Researcher: A proline in a loop, beside a largely hydrophobic helical surface, marks this site on an MPN domain-containing protein from Spiruromorpha. The binder is an 82-residue minibinder.

Target: MGCGLYSLLNKSNTTVNFHFTGARTRDHTSYPIQYLRMDSPAFTLRGYAKMILHAYKYPHRPVVGFLIGETRNNELICTDAIPVLHESASLSVALEAALMCIDDCTKDGHALAGLYFCNQSLSDNSLDPYAVRVAEKIVSNYPNTFLVQIGNSLLATRSLEPAIQVYALDNKLWKIKRFTILNEETVLPVVSSAVQTKLYLEIMDFENHLDNPVNDHWNTALNEKLERSSCRNACD

Starting binder: MKKLSKKENRRIMRSRVYIVEYLVKKVGDPELTLSLIRKWKKQVAKYEGAEEVLKFLDKLEEMIEEGKSAEEVKEFKDNYFS

Folding the sequences together gives this model.
């Protein structure tokens, strides 16, 4: 059983054009209210932590995933992260399948908010061209899409500073954007503790789900552990 | 023994039917596709609450054994999740 589904899909996917048109069309009232004026996103514990933990689980490998968001008071809030790839950032069939699952769950104003990635090499701070191409395709259906790069050097420092850089598409160029982390004073220590206690070993991505269907790439159990840690840190 | 939730069942069924549709369309090797479906059935059968997924995978297996097209698999998917 060593020949996994990932290997099969990767062989058939060597020349890849990503296609995503959305599983269903929604009217404009289901898009974030900040559609025309999006200055900066905010990240929740889940949205920030799971990106970081995904990168820590797979050091020296490219990782890719999607961000889920909603609008609160005319501000885009990235409320969750859905890990997708860790062997190859360019497996479009896996990305398409993962997006179909996310699109099925876009009720109550939650929608795809962006794409995150981390480059394989610690010294590579470039915007991965494939990640950029995927993000541009997503923008066609979700205009407020952000591209998030996880900083490889920040993973090594164990600092209490945010480990990401956020980009938004402006006049056909991906430009750096400011962001916030909601309850940052609590979130950053919770994530640092999760890294130190190796909680990142519990994260599942869509590649793991392809290998075994019961691997939950939405990470419901991990979400609960993160939330409990946040409550303990917030008390006194 | 972990019990699979309704949401987990739905996510498994969605991901697997998408993959089967892709394999029929792009790979065209029904014996390989059947071996994968049978593997997935064994993997989920270890868990409580997998009854719907198992029935769904049984149906996919039947469709591949009957030589259904990618379009027929897509139609099944669309009807099931409508």
């Amino acid at each position: 059983m060593g020949c996994g589904l990932y290997s099969l899909l990767n062989k058939s996917n060597t020349t890849v054009n990503f296609h995503f048109t959305g599983a269903r069309t929604r009217d404009h009232t289901s898009y974030p209210i900040q559609y025309l004026r999006m200055d900066s996103p905010a990240f929740t514990l889940r949205g920030y932590a799971k990106m970081i933990l995904h990168a820590y689980k797979y050091p020296h490998r490219p990782v890719v995933g999607f961000l889920i968001g909603e609008t609160r008071n005319n501000e885009l809030i990235c409320t969750d992260a859905i890990p997708v790839l860790h062997e190859s950032a360019s497996l479009s069939v896996a990305l398409e399948a993962a997006l179909m699952c996310i699109d099925d769950c876009t009720k109550d104003g939650h929608a795809l908010a962006g794409l995150y990635f981390c480059n394989q090499s610690l010294s590579d701070n470039s915007l991965d061209p494939y990640a950029v191409r995927v993000a541009e395709k997503i923008v066609s259906n979700y205009p407020n899409t952000f591209l998030v790069q996880i900083g490889n050097s920040l993973l090594a420092t164990r600092s209490l500073e945010p480990a990401i850089q956020v980009y938004a598409l402006d006049n056909k160029l991906w430009k750096i954007k400011r962001f916030t982390i909601l309850n940052e004073e609590t979130v950053l220590p919770v994530v640092s503790s999760a890294v130190q206690t190796k909680l990142y070993l519990e994260i599942m991505d869509f590649e793991n789900h392809l290998d075994n269907p019961v691997n939950d790439h939405w990470n419901t159990a991990l979400n609960e552990k993160l939330e409990r840690s946040s409550c303990r840190n917030a008390c006194d | 023994m972990k019990k699979l939730s309704k949401k987990e069942n739905r996510r498994i069924m969605r991901s697997r039917v998408y993959i089967v549709e892709y394999l029929v369309k792009k790979v065209g090797d029904p014996e390989l596709t059947l071996s994968l479906i049978r593997k997935w059935k064994k993997q989920v059968a270890k868990y409580e609450g997998a009854e719907e997924v198992l029935k769904f995978l049984d149906k996919l297996e039947e469709m591949i054994e009957e030589g259904k097209s990618a379009e027929e698999v897509k139609e099944f998917k669309d009807n099931y999740f409508s």

Modeller: That proline is P213, and both of the binder's first two helices touch it. Every structure and change in binding here is computed, not measured. Edited positions belong to the binder, and the partners they touch belong to the target. Each trial is compared with the reference, the best design so far.

Researcher: Trial 1 is R to K at position 16 and I to A at 19. R16 hydrogen-bonds to the backbone of H209 and L210 and touches P213; I19 rests on L5 and L210. Weaker or stronger?

Modeller: Far weaker in the prediction, with no reliable pose. Both side chains shrink, probably costing contact around L210, but their effects cannot be separated.

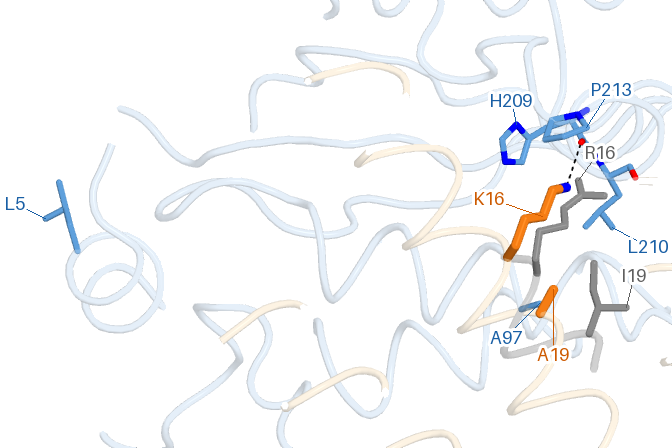
R to K at 16 and I to A at 19, with old side chains gray, new ones orange, and target residues including L5, H209 and L210 blue. In every panel, a dashed line is a polar contact in that particular model; the text counts only contacts that most of the models share.

Researcher: Trial 2 is I to L at position 12 and Q to K at 43. Both originals touch P213, and Q43 also hydrogen-bonds to the D211 backbone. Does this variant hold on more tightly?

Modeller: Seemingly not; its predicted grip loosens greatly. With no dependable pose, contacts cannot say which edit is responsible.

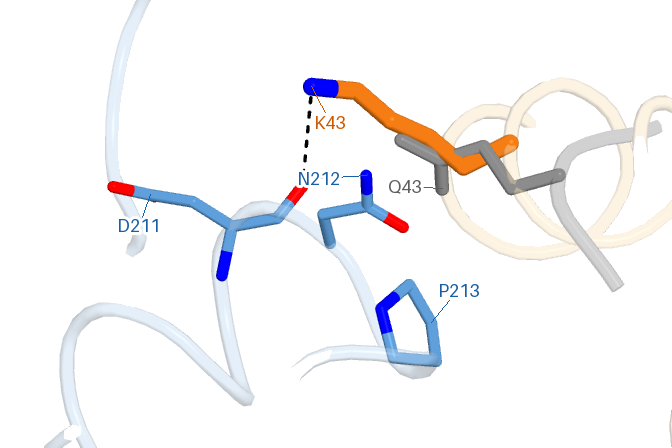
Q to K at 43, with target D211, N212 and P213.

Researcher: Trial 3 is I to F at position 12, against P213. What is the impact on the bound state?

Modeller: The modelled bound state is destabilised. F12 still meets P213, but the pose shifts and binder R11 leaves target W218. The ring may fit less well here.

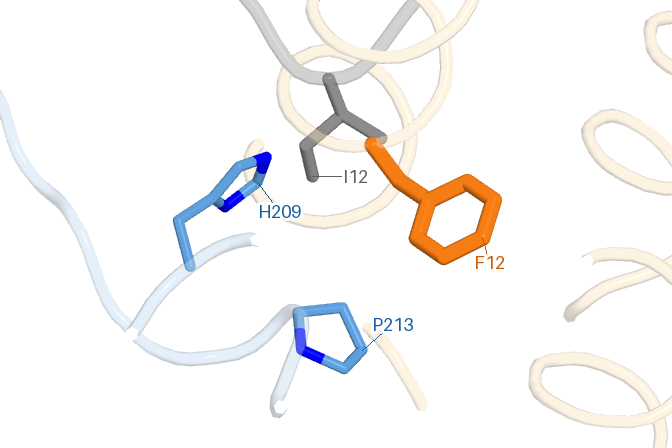
I to F at 12, with target H209 and P213.

Researcher: Trial 4 is Y to L at position 18. Y18 hydrogen-bonds to E96 and lies against A97 and M100. Does that damage binding?

Modeller: It doesn't; predicted binding improves, and this becomes the reference. In a shifted pose, L18 meets C101 and D104, while binder I19 gains target F206. A smaller aliphatic side chain may let the first helix settle better.

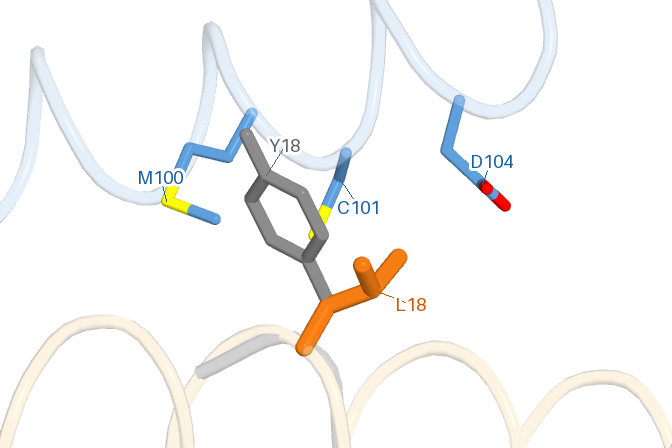
Y to L at 18, the old binder laid onto the new pose, with target M100, C101 and D104.

Researcher: Trial 5 is Y to R at position 22 and Y to S at 47. Y22 now touches V93 and M100 and hydrogen-bonds to E96; Y47, in a loop, covers V214. Is the change favourable?

Modeller: No, it is predicted to be unfavourable. R22 forms a salt bridge with E96 but loses M100, and S47 hardly reaches V214. Lost aromatic packing may outweigh the new charge pair.

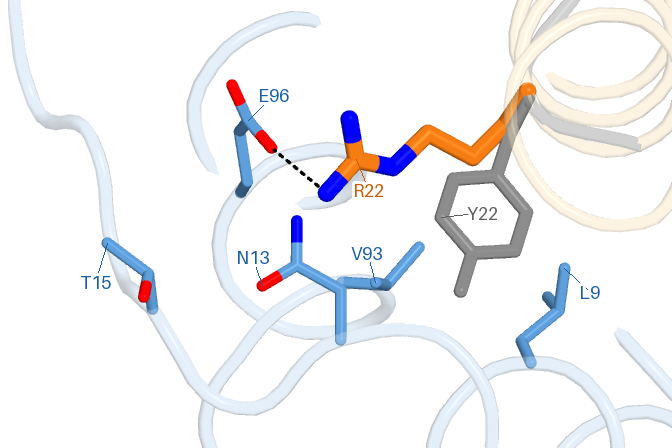
Y to R at 22, the old binder laid onto the new pose, with target V93 and E96.

Researcher: Trial 6 is I to L alone at position 12, which now touches P213 and V214. Gain, loss or no change?

Modeller: A large predicted loss, with no trustworthy pose. The two side chains are the same size, so isoleucine's branching probably matters.

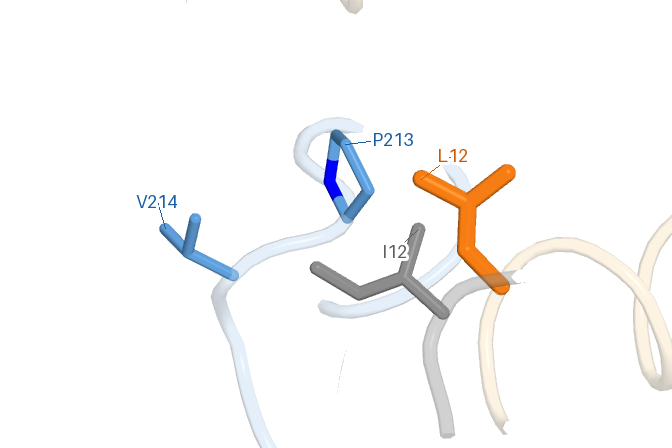
I to L at 12, with target P213 and V214.

Researcher: Trial 7 is E to Q at position 21 and L to F at 36. E21 touches M100, and L36 touches L5. Weaker or stronger?

Modeller: Far weaker, as modelled. Q21 only grazes M100, F36 has no lasting contact, and binder K39 leaves target D211. The ring may be too bulky, though neither edit is isolated.

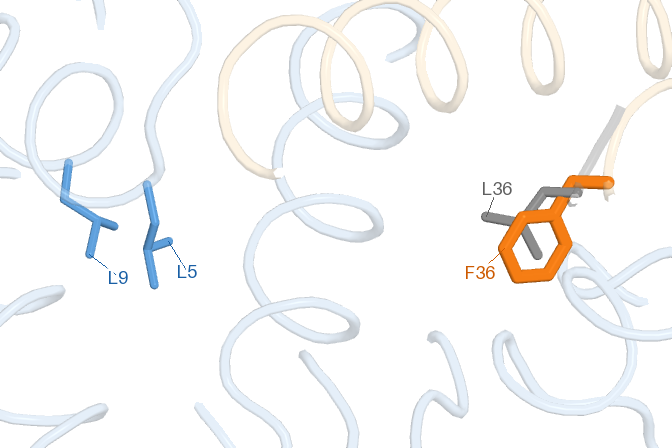
L to F at 36, with target L5 and L9.

Researcher: Trial 8 is K to D at position 42, a second-helix residue without a consistent partner. Does it hold more tightly?

Modeller: Seemingly not; its predicted grip stays similar. D42 also lacks a partner, which probably explains why reversing the charge matters little.

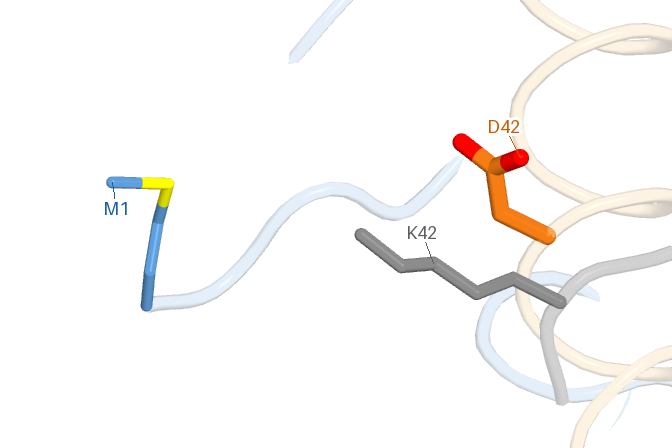
K to D at 42, with target M1.

Researcher: Trial 9 is R to L at position 16 and Y to W at 22. R16 hydrogen-bonds to H209 and touches P213; Y22 lies on V93, E96 and M100. How does the bound state respond?

Modeller: It is greatly stabilised in the prediction, and both edits enter the reference. The pose shifts, L16 rests on P213, and W22 adds A97. Nonpolar packing seems to outweigh the lost hydrogen bonds, but the credit belongs to the pair.

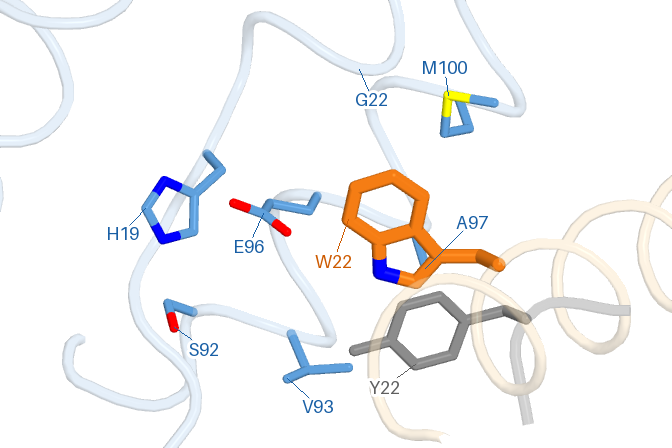
Y to W at 22, with target V93, E96, A97 and M100.

Researcher: Trial 10 is I to Y at both positions 12 and 19. I12 touches P213 and V214; I19 touches F206 and L210. Is binding damaged?

Modeller: It is; predicted binding suffers. Y12 hydrogen-bonds to the L210 backbone and Y19 reaches V93, A94 and A97, but binder L16 loses target P213. The larger rings plausibly displace the helix.

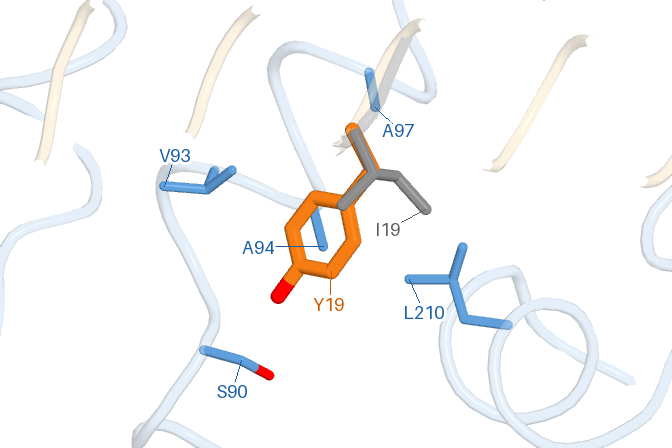
I to Y at 19, the old binder laid onto the new pose, with target V93, A94, A97 and L210.

Researcher: Trial 11 is S to E at position 15 and L to V at 16. S15 hydrogen-bonds to H209, and L16 touches P213. Is that favourable?

Modeller: Neutral in the prediction. V16 keeps P213, and E15 adds hydrogen bonds to H217 and W218. The cost of partly burying a charge may offset them.

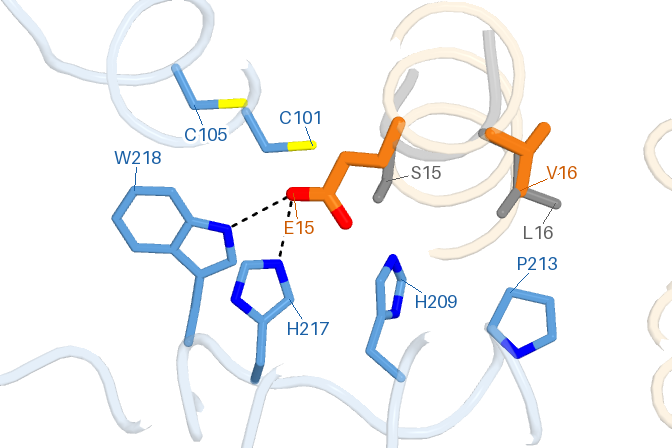
S to E at 15 and L to V at 16, with target H209, P213, H217 and W218.

Researcher: Trial 12 is D to T at position 29 and Y to F at 47. D29 grazes S12; Y47 hydrogen-bonds to N212 and covers V214. Gain, loss or no change?

Modeller: Essentially no predicted change. T29 has no regular partner, and F47 keeps V214, suggesting that the ring matters more than its hydroxyl.

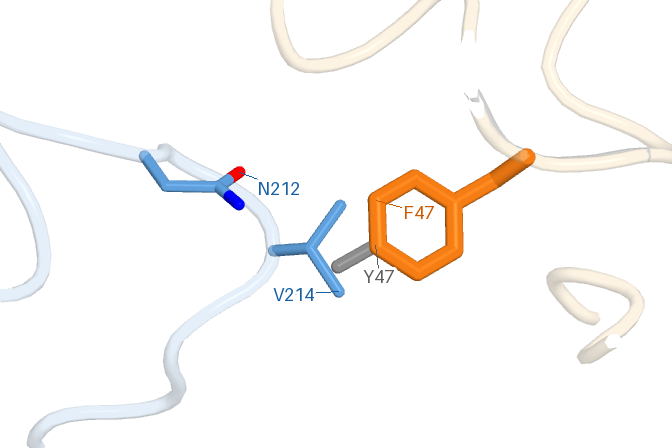
Y to F at 47, the old binder laid onto the new pose, with target N212 and V214.

Researcher: Trial 13 is I to T at position 19 and W to Y at 22. I19 touches F206 and L210; W22 spans V93, E96, A97 and M100. Weaker or stronger?

Modeller: Stronger, as computed, and this becomes the reference. T19 meets A97 and L210, while Y22 trades A97 for T21. Binder L18 and E21 both gain target M100, so the two smaller residues together may seat the helix better.

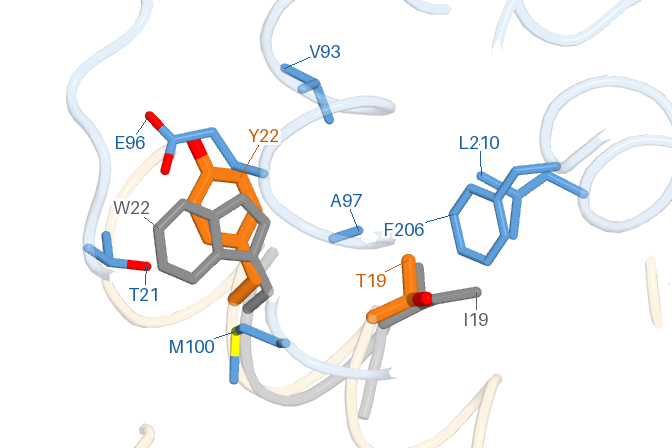
W to Y at 22 and I to T at 19, with target T21, A97, M100 and L210.

Researcher: Trial 14 is D to Q at position 29, the loop residue brushing S12. Is the hold tighter?

Modeller: Seemingly not; the modelled grip stays similar. Q29 hydrogen-bonds to T14, perhaps merely replacing a bond to water.

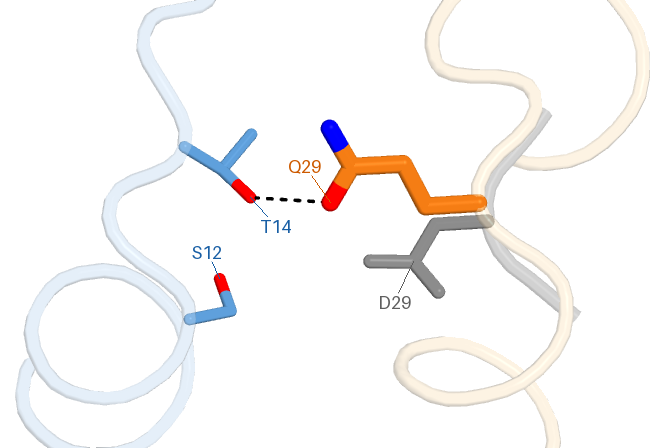
D to Q at 29, with target S12 and T14.

Researcher: Trial 15 is K to G at position 2 and K to N at 26. K2 skims V214, and K26 leans on T21. What happens to the bound state?

Modeller: It is about unaltered in the prediction. G2 makes no lasting contact, and N26 scarcely reaches target V16 and T21. Both positions seem peripheral.

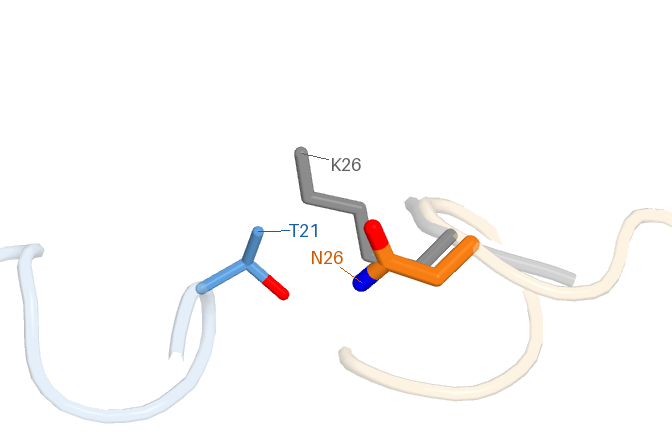
K to N at 26, with target T21.

Researcher: Trial 16 is Q to K alone at position 43, which now touches N212. Does it damage binding?

Modeller: It doesn't; predicted binding is stable. K43 keeps N212, a contact that either long side chain can apparently supply.

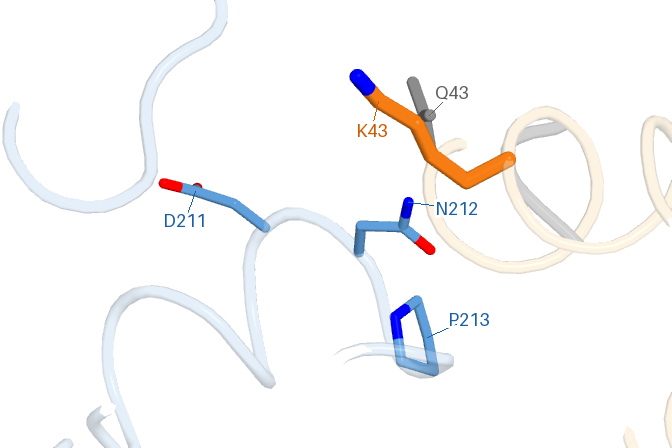
Q to K at 43, with target D211, N212 and P213.

Researcher: Trial 17 is S to D at position 15 and Q to K at 43. S15 hydrogen-bonds to H209, and Q43 touches N212. Is the pair favourable?

Modeller: It is predicted to be neither favourable nor harmful. D15 hydrogen-bonds to H217 and W218, and K43 forms a salt bridge with D211. These may only repay the cost of shedding water.

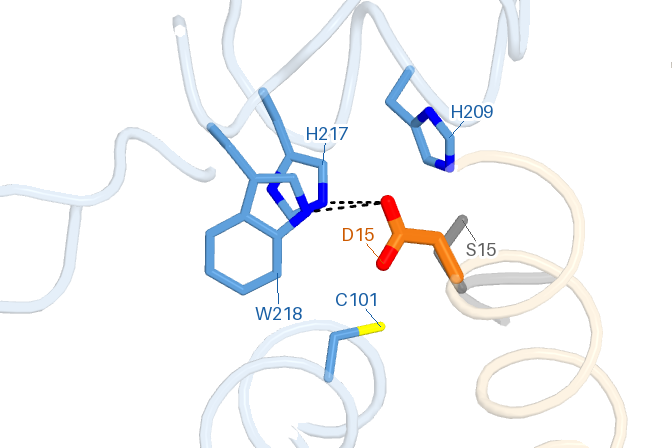
S to D at 15, with target H209, H217 and W218.

Researcher: Trial 18 is W to Y at position 40. W40, on the second helix, lies against L210 and P213 and hydrogen-bonds to the L210 backbone. Gain, loss or no change?

Modeller: A large predicted loss. Y40 keeps the same contacts, so they don't explain it. Binder T19 loses target A97 and binder V44 loses target P213, hinting that the larger ring supports nearby packing.

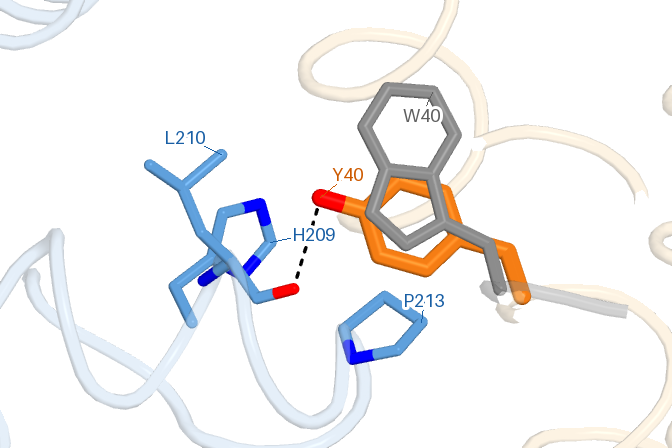
W to Y at 40, with target H209, L210 and P213.

Researcher: Which design ranks best overall?

Modeller: The reference from trial 13, predicted to bind far better than the start. It carries R to L at position 16, Y to L at 18 and I to T at 19, with tyrosine restored at 22.

Best design: MKKLSKKENRRIMRSLVLTVEYLVKKVGDPELTLSLIRKWKKQVAKYEGAEEVLKFLDKLEEMIEEGKSAEEVKEFKDNYFS

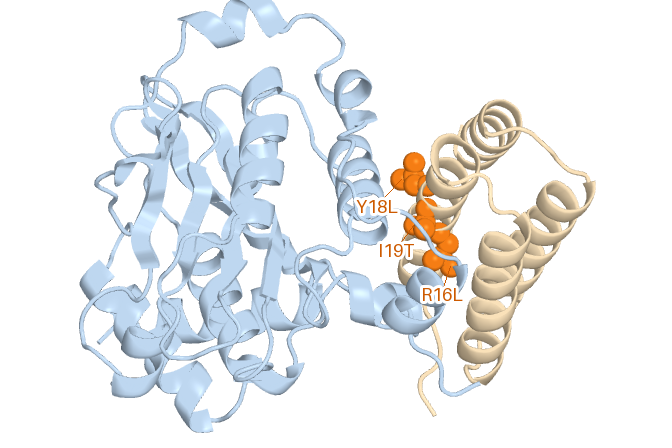
The whole final complex, target pale blue and binder pale orange, with side chains that differ from the start as orange spheres.

Researcher: What does this target want from a binder?

Modeller: The predictions favour closely fitted nonpolar packing around target L210, P213 and V214. On the binder, that means isoleucine at 12 and tryptophan at 40, with leucine or valine at 16 and probably an aromatic ring at 47. Against the target's helical surface, they favour leucine at 18 and, on paired evidence only, threonine at 19 with tyrosine at 22. Binder R11 and R14 form salt bridges with target D216 and D104, though no edit tests them.

They disfavour leucine or phenylalanine at 12 and tyrosine at 40. Alanine or tyrosine at 19, arginine at 22 and phenylalanine at 36 are suspect, but appear only in pairs. Extra hydrogen bonds or charge pairs from 15, 29 and 43 bring no clear predicted gain, so side-chain shape seems to matter more here than added polar contacts.